The target is a flavodoxin-like domain-containing protein from Companilactobacillus.

Target sequence: MGLYLWEEKHMKSIVIYFSESGNTKKAAQFIAQETHSDIDELKPIKPYPDNYDQLVERSGDEIDNNIHPEIDKNLNFSDYNVIYLGYPTWYHRTPMIIDSFFDTYDLSSKTIIPFTTTYSSEFDESKPFIEKIASTKNVTLSPGFRANSNTEIKKYLAK

Starting binder sequence: MITVTLTDGSEVVLSEDPSEFTSSAPQYNVNRITEEELMARLQARGVTEEEDLAAVKLAYRKLRFGGQ

Modelled complex:
Amino acid sequence: MGLYLWEEKHMKSIVIYFSESGNTKKAAQFIAQETHSDIDELKPIKPYPDNYDQLVERSGDEIDNNIHPEIDKNLNFSDYNVIYLGYPTWYHRTPMIIDSFFDTYDLSSKTIIPFTTTYSSEFDESKPFIEKIASTKNVTLSPGFRANSNTEIKKYLAK
Amino acid sequence: MITVTLTDGSEVVLSEDPSEFTSSAPQYNVNRITEEELMARLQARGVTEEEDLAAVKLAYRKLRFGGQ
């Protein structure tokens, strides 16, 4: 009876990621493999431009004007208790689409494990922003991590 | 570090790391100045061409964006 109850308590995990250059996608795929998680991509309804200068300008405008880019509501989290949430660090913070994720879905009672990809900075740059978003929601925010390499990912997961 | 060459041939240098700066051109640490403050300082120095202001603004944003 205890073994069956223990097995019933192992709910699924999912990796949700936003990625434009592919670095966060690569990290998300490795995390999903290592944790046996489902995986899905967070995309805005209006795609970010392929042109780098236009990407930089749009993302800056989103921050300056507090724009939460629209996403569709096509995911169901009822079977998951753990969400790995991946994003690149843009402008020393979370991209505004991360706000949109928490706006769009009711994630009450879920555990959120944030991970970020960066050029050289640490998780600490985006940490206050993900903490602020999560503080307004009924979620458990676990310690997040930088996922710039498979070594860093494995180090976090081995804890 | 980004060096922006203005339409008059002069240069503006932007960096996140002041150890990269020289003494030869106007130099701004993007971690210590806002975009609005930078635009105001450029205009005060006589940078009035919209193309020049837009180029420096874009360079500022590229450094702040983080290059992902």

All structures and binding outcomes described here are computed, not measured.

## Variant 1

Q: For binding, is changing the binder's Arg61 to Trp and Gln68 to Leu an upgrade or a downgrade?

A: A large predicted downgrade. Arg61, on helix 2, forms salt bridges with target Asp61 and Asp64, while the loop residue Gln68 touches target Thr118. The variant has no reliable modelled placement. Losing the positive charge is a plausible cause, but the two changes are not tested separately.

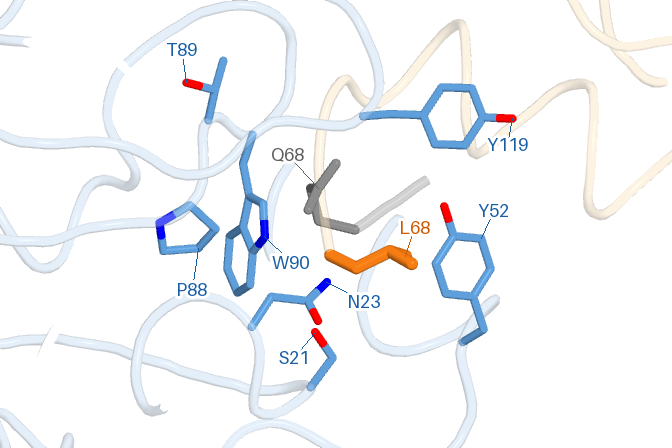
Gln68 to Leu, with the old side chain gray, the new one orange, and target residues, including Ser21, Asn23 and Pro88, blue. Throughout, dashed lines are the polar contacts of just the one model drawn; the discussion ignores those that don't recur across predictions.

## Variant 2

Q: What is the verdict on binder Leu58 to His: a help, a hindrance, or neither?

A: A major hindrance to predicted binding. Leu58, on helix 2, rests against target Asp53 and Glu57, and with His the binder no longer docks convincingly. A polar ring may fit their carbon portions less well than leucine does.

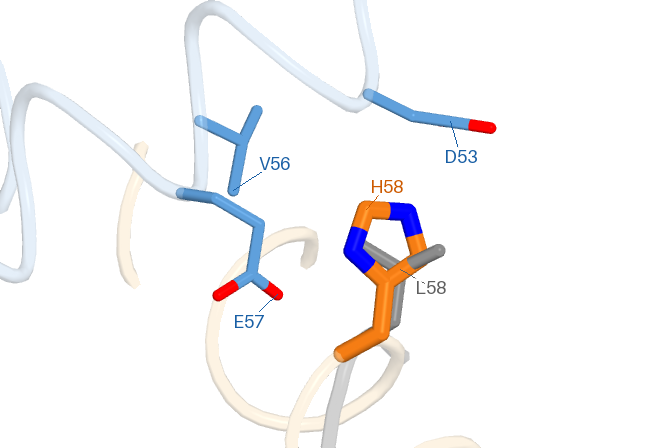
Leu58 to His, beside target Asp53, Val56 and Glu57.

## Variant 3

Q: How should binder Phe65 to Ser be rated against the parent sequence, the best design so far?

A: As a steep predicted downgrade. Phe65, on helix 2, nestles among target Tyr52, Leu55, Val56, Trp90 and Tyr91, and shares a backbone hydrogen bond with that last residue. Small, polar serine probably leaves this hydrophobic pocket empty, and no dependable complex emerges.

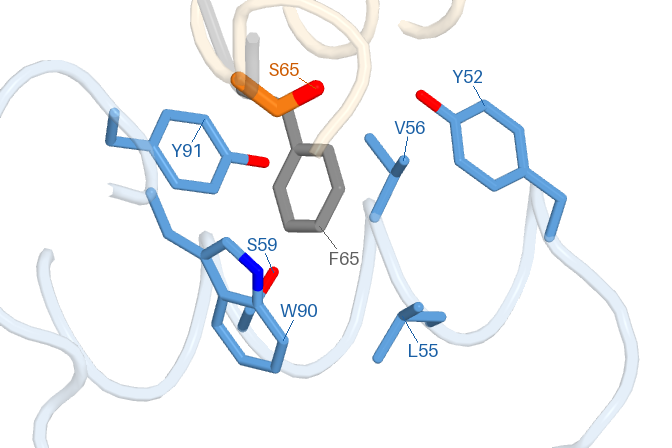
Phe65 to Ser, overlaid on the parent's pose among target Tyr52, Val56, Trp90 and Tyr91.

## Variant 4

Q: Does binder Phe65 to Leu loosen or tighten the hold on the target?

A: The predicted hold loosens greatly. The pocket contacts give way to an uncertain placement. Leucine is hydrophobic too, so the pocket seems to need the size or flat face of the ring as well.

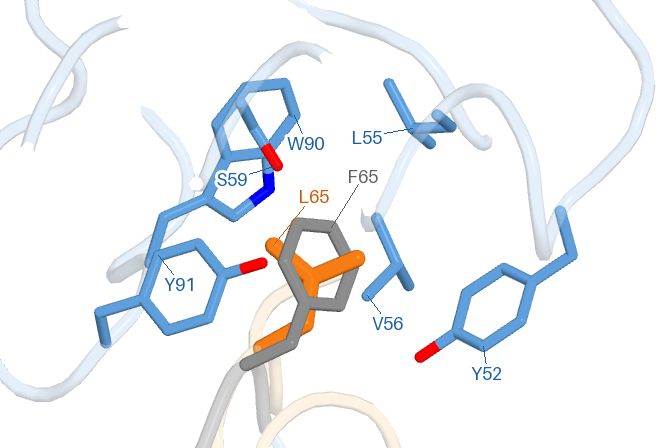
Phe65 to Leu, with target Tyr52, Leu55, Trp90 and Tyr91.

## Variant 5

Q: What does changing binder Leu58 to Tyr and Arg64 to Asn do to affinity?

A: It sharply lowers predicted affinity. In the parent sequence, Arg64 on helix 2 lies against target Tyr91 and His92, whereas the variant cannot be placed with confidence. Asparagine may be too short to cover those rings, or tyrosine too bulky beside target Asp53 and Glu57.

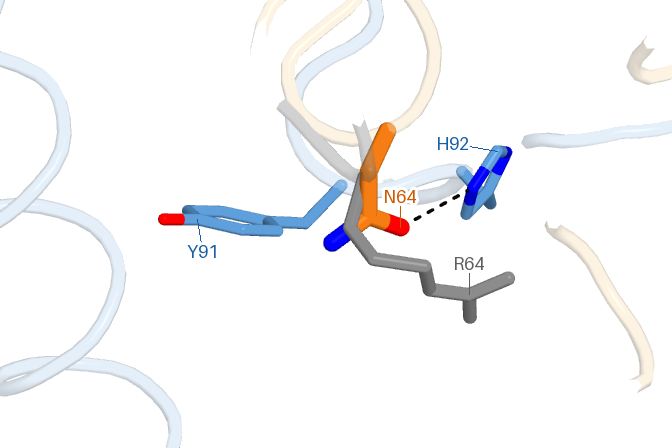
Arg64 to Asn, beside target Tyr91 and His92.

## Variant 6

Q: How does binder Glu36 to Ala change affinity?

A: It raises predicted affinity, and Ala36 joins the parent sequence. Neither residue at this helix 1 position contacts the target steadily, so contacts do not explain the gain. Alanine may stabilize the helix, or removing a negative charge may suit the acidic target site.

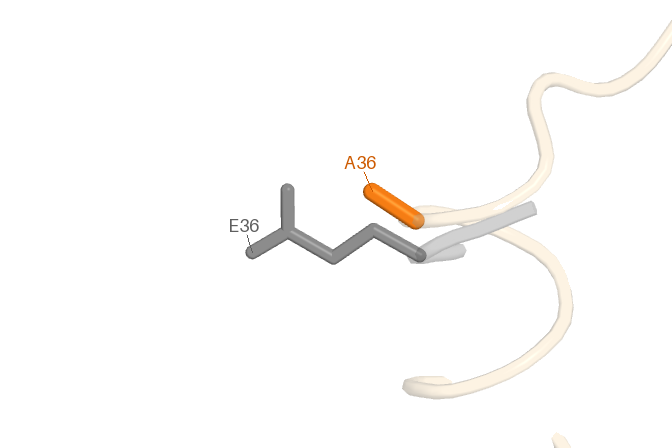
Glu36 to Ala, with no target residue close enough to draw.

## Variant 7

Q: Is binder Leu42 to Met an upgrade or a downgrade?

A: Neither; it is a sideways move in predicted binding, and the parent sequence keeps Leu42. Both hydrophobic side chains sit on helix 1 without lasting target contact. Elsewhere, binder Gln68 stops touching target Pro88, at no evident cost.

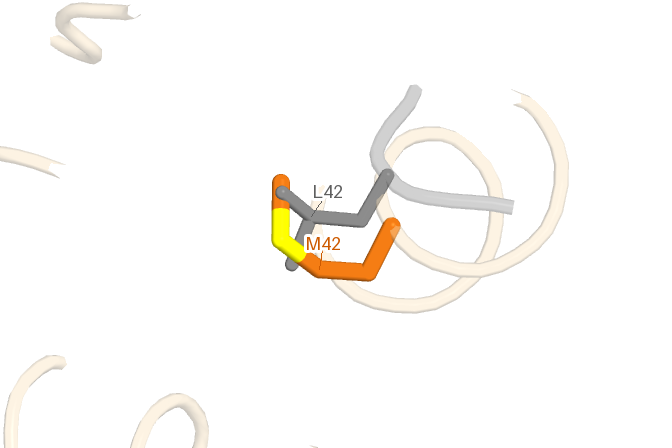
Leu42 to Met, with no target residue nearby.

## Variant 8

Q: Is binder Pro18 to Ala a help, a hindrance, or neither?

A: A help to predicted binding, so Ala18 is carried forward. This loop position has no steady target contact before or after, and any benefit from relaxing proline's rigid backbone is conjecture. Binder Gln68 loses its contacts with target Ser21, Pro88 and Thr118, which suggests they are dispensable.

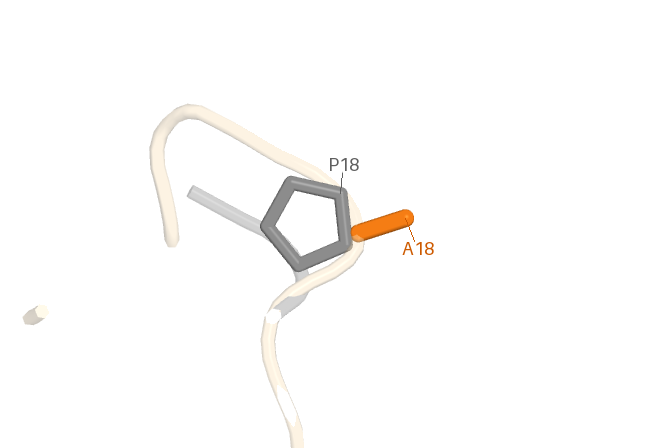
Pro18 to Ala, with no target residue in drawing range.

## Variant 9

Q: Where does binder Phe65 to Tyr stand relative to the parent sequence?

A: Far below it in predicted binding. Adding just a hydroxyl leaves no trustworthy bound arrangement. The target pocket around the phenyl ring may lack room for that group, or a hydrogen-bond partner to offset burying it.

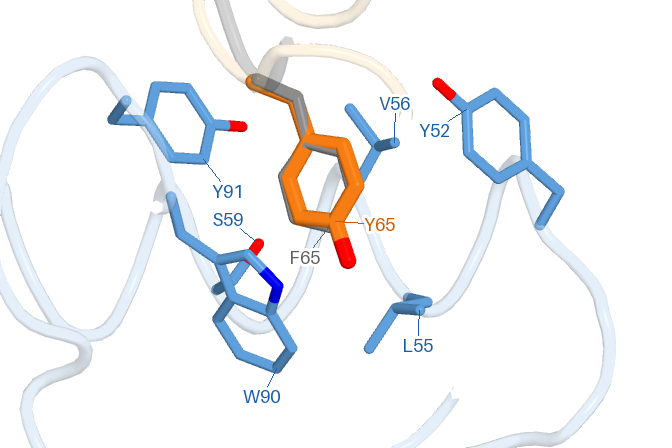
Phe65 to Tyr, among target Tyr52, Leu55, Ser59 and Trp90.

## Variant 10

Q: Does changing binder Thr3 to Val and Ser19 to Arg alter the hold on the target?

A: No, the predicted hold is about the same, and neither change is kept. Position 3, on strand 1, and position 19, in a loop, make no persistent target contact in either design. Binder Gln68 gains a hydrogen bond to target Asn23 and contact with target Thr118, with no apparent benefit.

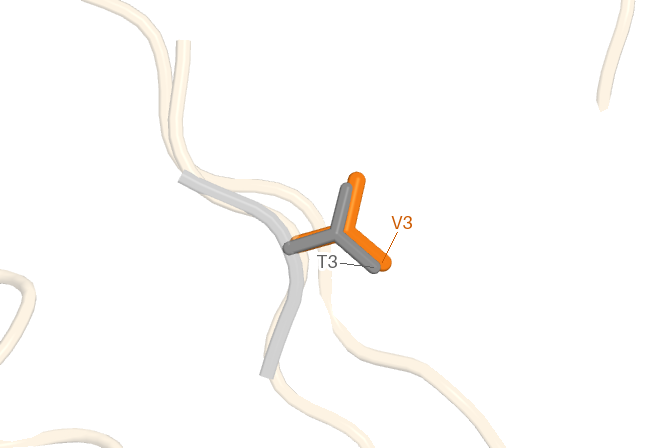
Thr3 to Val, with no target residue near enough to show.

## Variant 11

Q: What happens to affinity on changing binder Glu35 to Arg and Leu58 to Pro?

A: Predicted affinity falls steeply. Arginine should relieve the repulsion between binder Glu35 and target Asp64, but there is no credible complex in which to check. Proline may distort helix 2 and remove leucine's packing against target Asp53 and Glu57, though neither change is isolated.

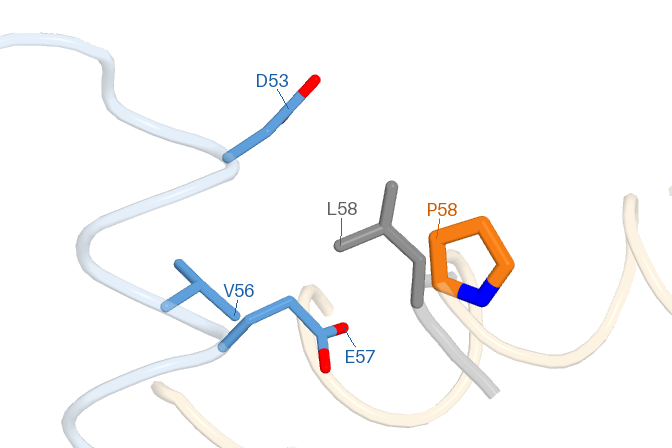
Leu58 to Pro, beside target Asp53, Val56 and Glu57.

## Variant 12

Q: How does binder Lys62 to Leu affect affinity?

A: It greatly lowers computed affinity. Lys62, on helix 2, lays its carbon chain against target Tyr52 and Val56 and forms a salt bridge with target Asp53. With leucine, docking becomes uncertain, perhaps because a branched, uncharged side chain cannot do both jobs.

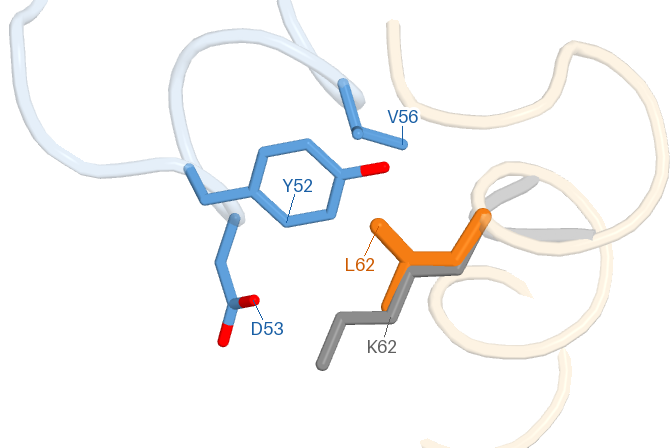
Lys62 to Leu, overlaid on the parent's pose beside target Tyr52, Asp53 and Val56.

## Variant 13

Q: Is changing binder Leu58 to Asp and Arg61 to Ile an upgrade or a downgrade?

A: A severe predicted downgrade, with no well-defined bound position. Aspartate would put a negative charge beside target Asp53 and Glu57, while isoleucine cannot form arginine's salt bridges to target Asp61 and Asp64. Either could account for the loss.

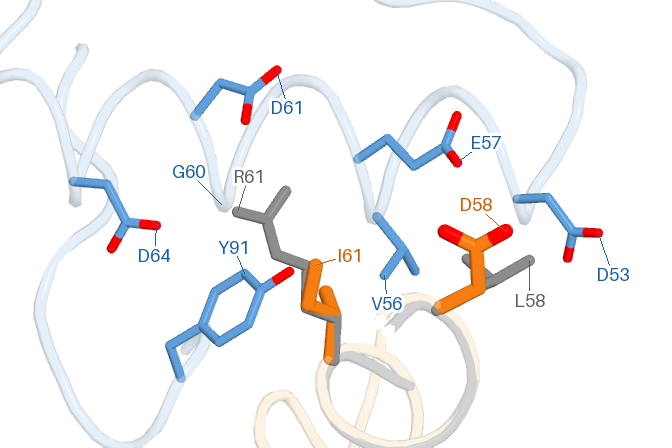
Leu58 to Asp and Arg61 to Ile, overlaid on the parent's pose near target Asp53, Glu57, Asp61 and Asp64.

## Variant 14

Q: What is the verdict on binder Glu35 to Gln with Leu42 to Met: help, hindrance, or neither?

A: A predicted help, and both changes enter the parent sequence. On helix 1, Glu35 holds a negative charge near target Asp64, whereas neutral Gln35 hydrogen-bonds to it. Met42 still has no steady target contact and makes little difference alone in variant 7. Gln35 is therefore the likelier cause, although that comparison uses an earlier parent sequence.

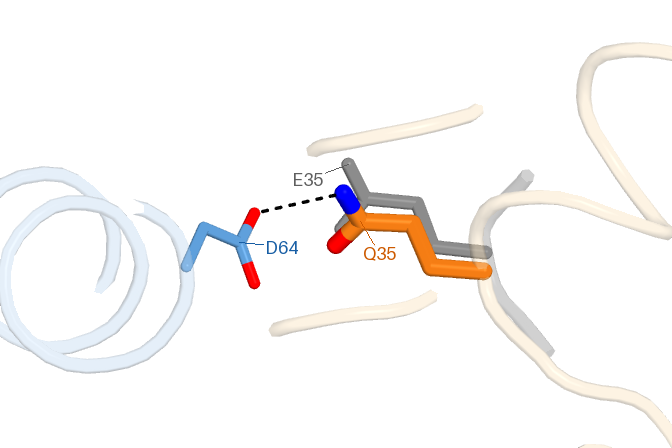
Glu35 to Gln, beside target Asp64.

## Variant 15

Q: How should binder Arg61 to Gln with Phe65 to Trp be rated against the parent sequence?

A: As a large downgrade in predicted binding. The parent's Arg61 now pairs with target Glu57, Asp61 and Asp64, but the variant finds no convincing placement. Glutamine lacks the charge for those bridges, and tryptophan may overfill phenylalanine's pocket; their effects cannot be separated.

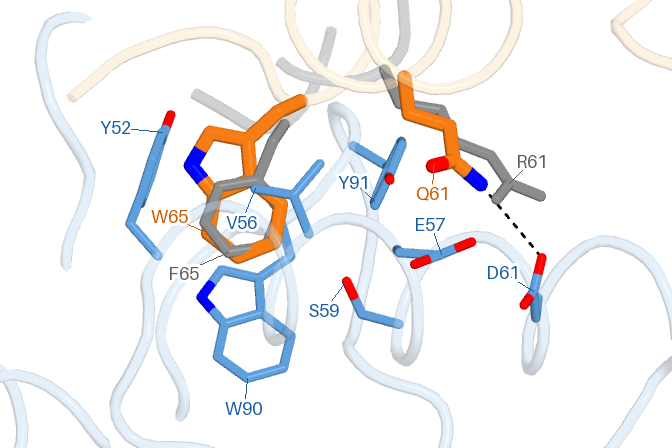
Arg61 to Gln and Phe65 to Trp, with target Tyr52, Glu57, Asp61, Trp90 and Tyr91.

## Variant 16

Q: Does binder Phe65 to Val weaken or strengthen the hold on the target?

A: The modelled hold is far weaker. Short, branched valine probably cannot span the target pocket from Tyr52 to Trp90 as the ring does, and the bound structure becomes unreliable.

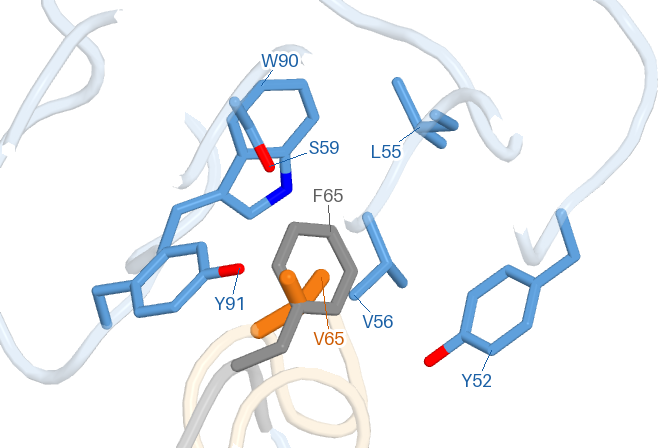
Phe65 to Val, among target Tyr52, Val56, Trp90 and Tyr91.

## Variant 17

Q: What does binder Lys62 to Tyr do to affinity?

A: It lowers expected affinity drastically, leaving no dependable docking. Tyrosine could in principle lie against target Tyr52 and Val56, but like leucine it cannot form a salt bridge with target Asp53. Both results point to a need for a slender, positive side chain.

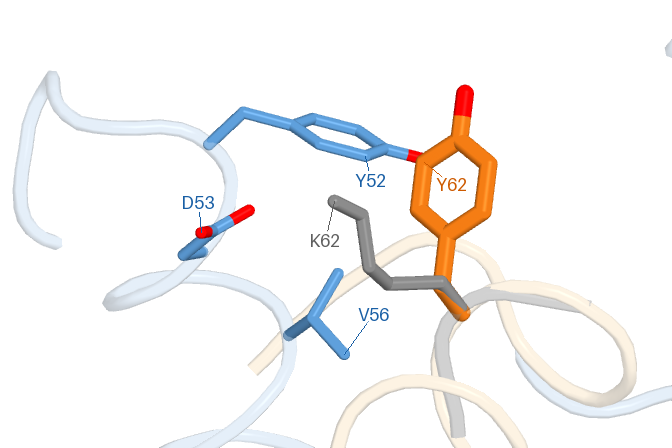
Lys62 to Tyr, overlaid on the parent's pose beside target Tyr52, Asp53 and Val56.

## What the predictions favor

The best design is variant 14, which carries Pro18 to Ala, Glu35 to Gln, Glu36 to Ala and Leu42 to Met. It has a confidently modelled interface and is predicted to bind far better than the start.

Final binder sequence: MITVTLTDGSEVVLSEDASEFTSSAPQYNVNRITQAELMARMQARGVTEEEDLAAVKLAYRKLRFGGQ

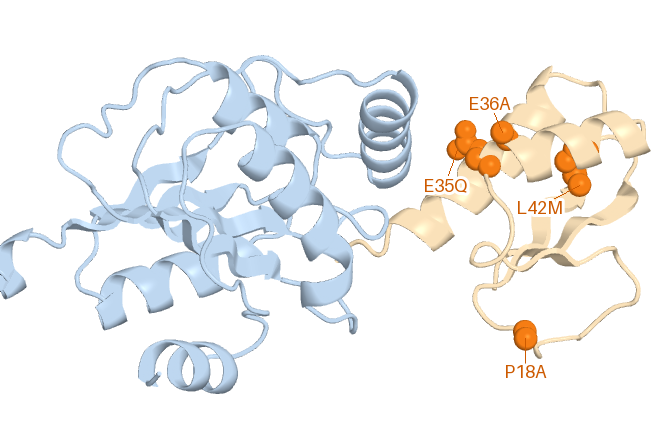
The final complex, with the target pale blue, the binder pale orange and side chains that differ from the start as orange spheres.

The predictions favor an interface carried by the binder's helix 2. Phe65 fills the target's hydrophobic pocket, where Ser, Leu, Val and Tyr all fare much worse. Long, positive Arg61 and Lys62 pair with the target's acidic residues, and aliphatic Leu58 rests on target Asp53, Val56 and Glu57. Binder Arg64 covers target Tyr91 and hydrogen-bonds to target His92. The case for both arginines is less direct, since they are replaced only alongside other changes.

Outside that helix, the predictions favor a neutral hydrogen-bonding residue at binder position 35 and alanine at 18 and 36, while Gln68's contacts seem to matter little. They argue against placing negative charge near the target's acidic patch, removing the salt bridges, or reshaping binder Leu58 and Phe65.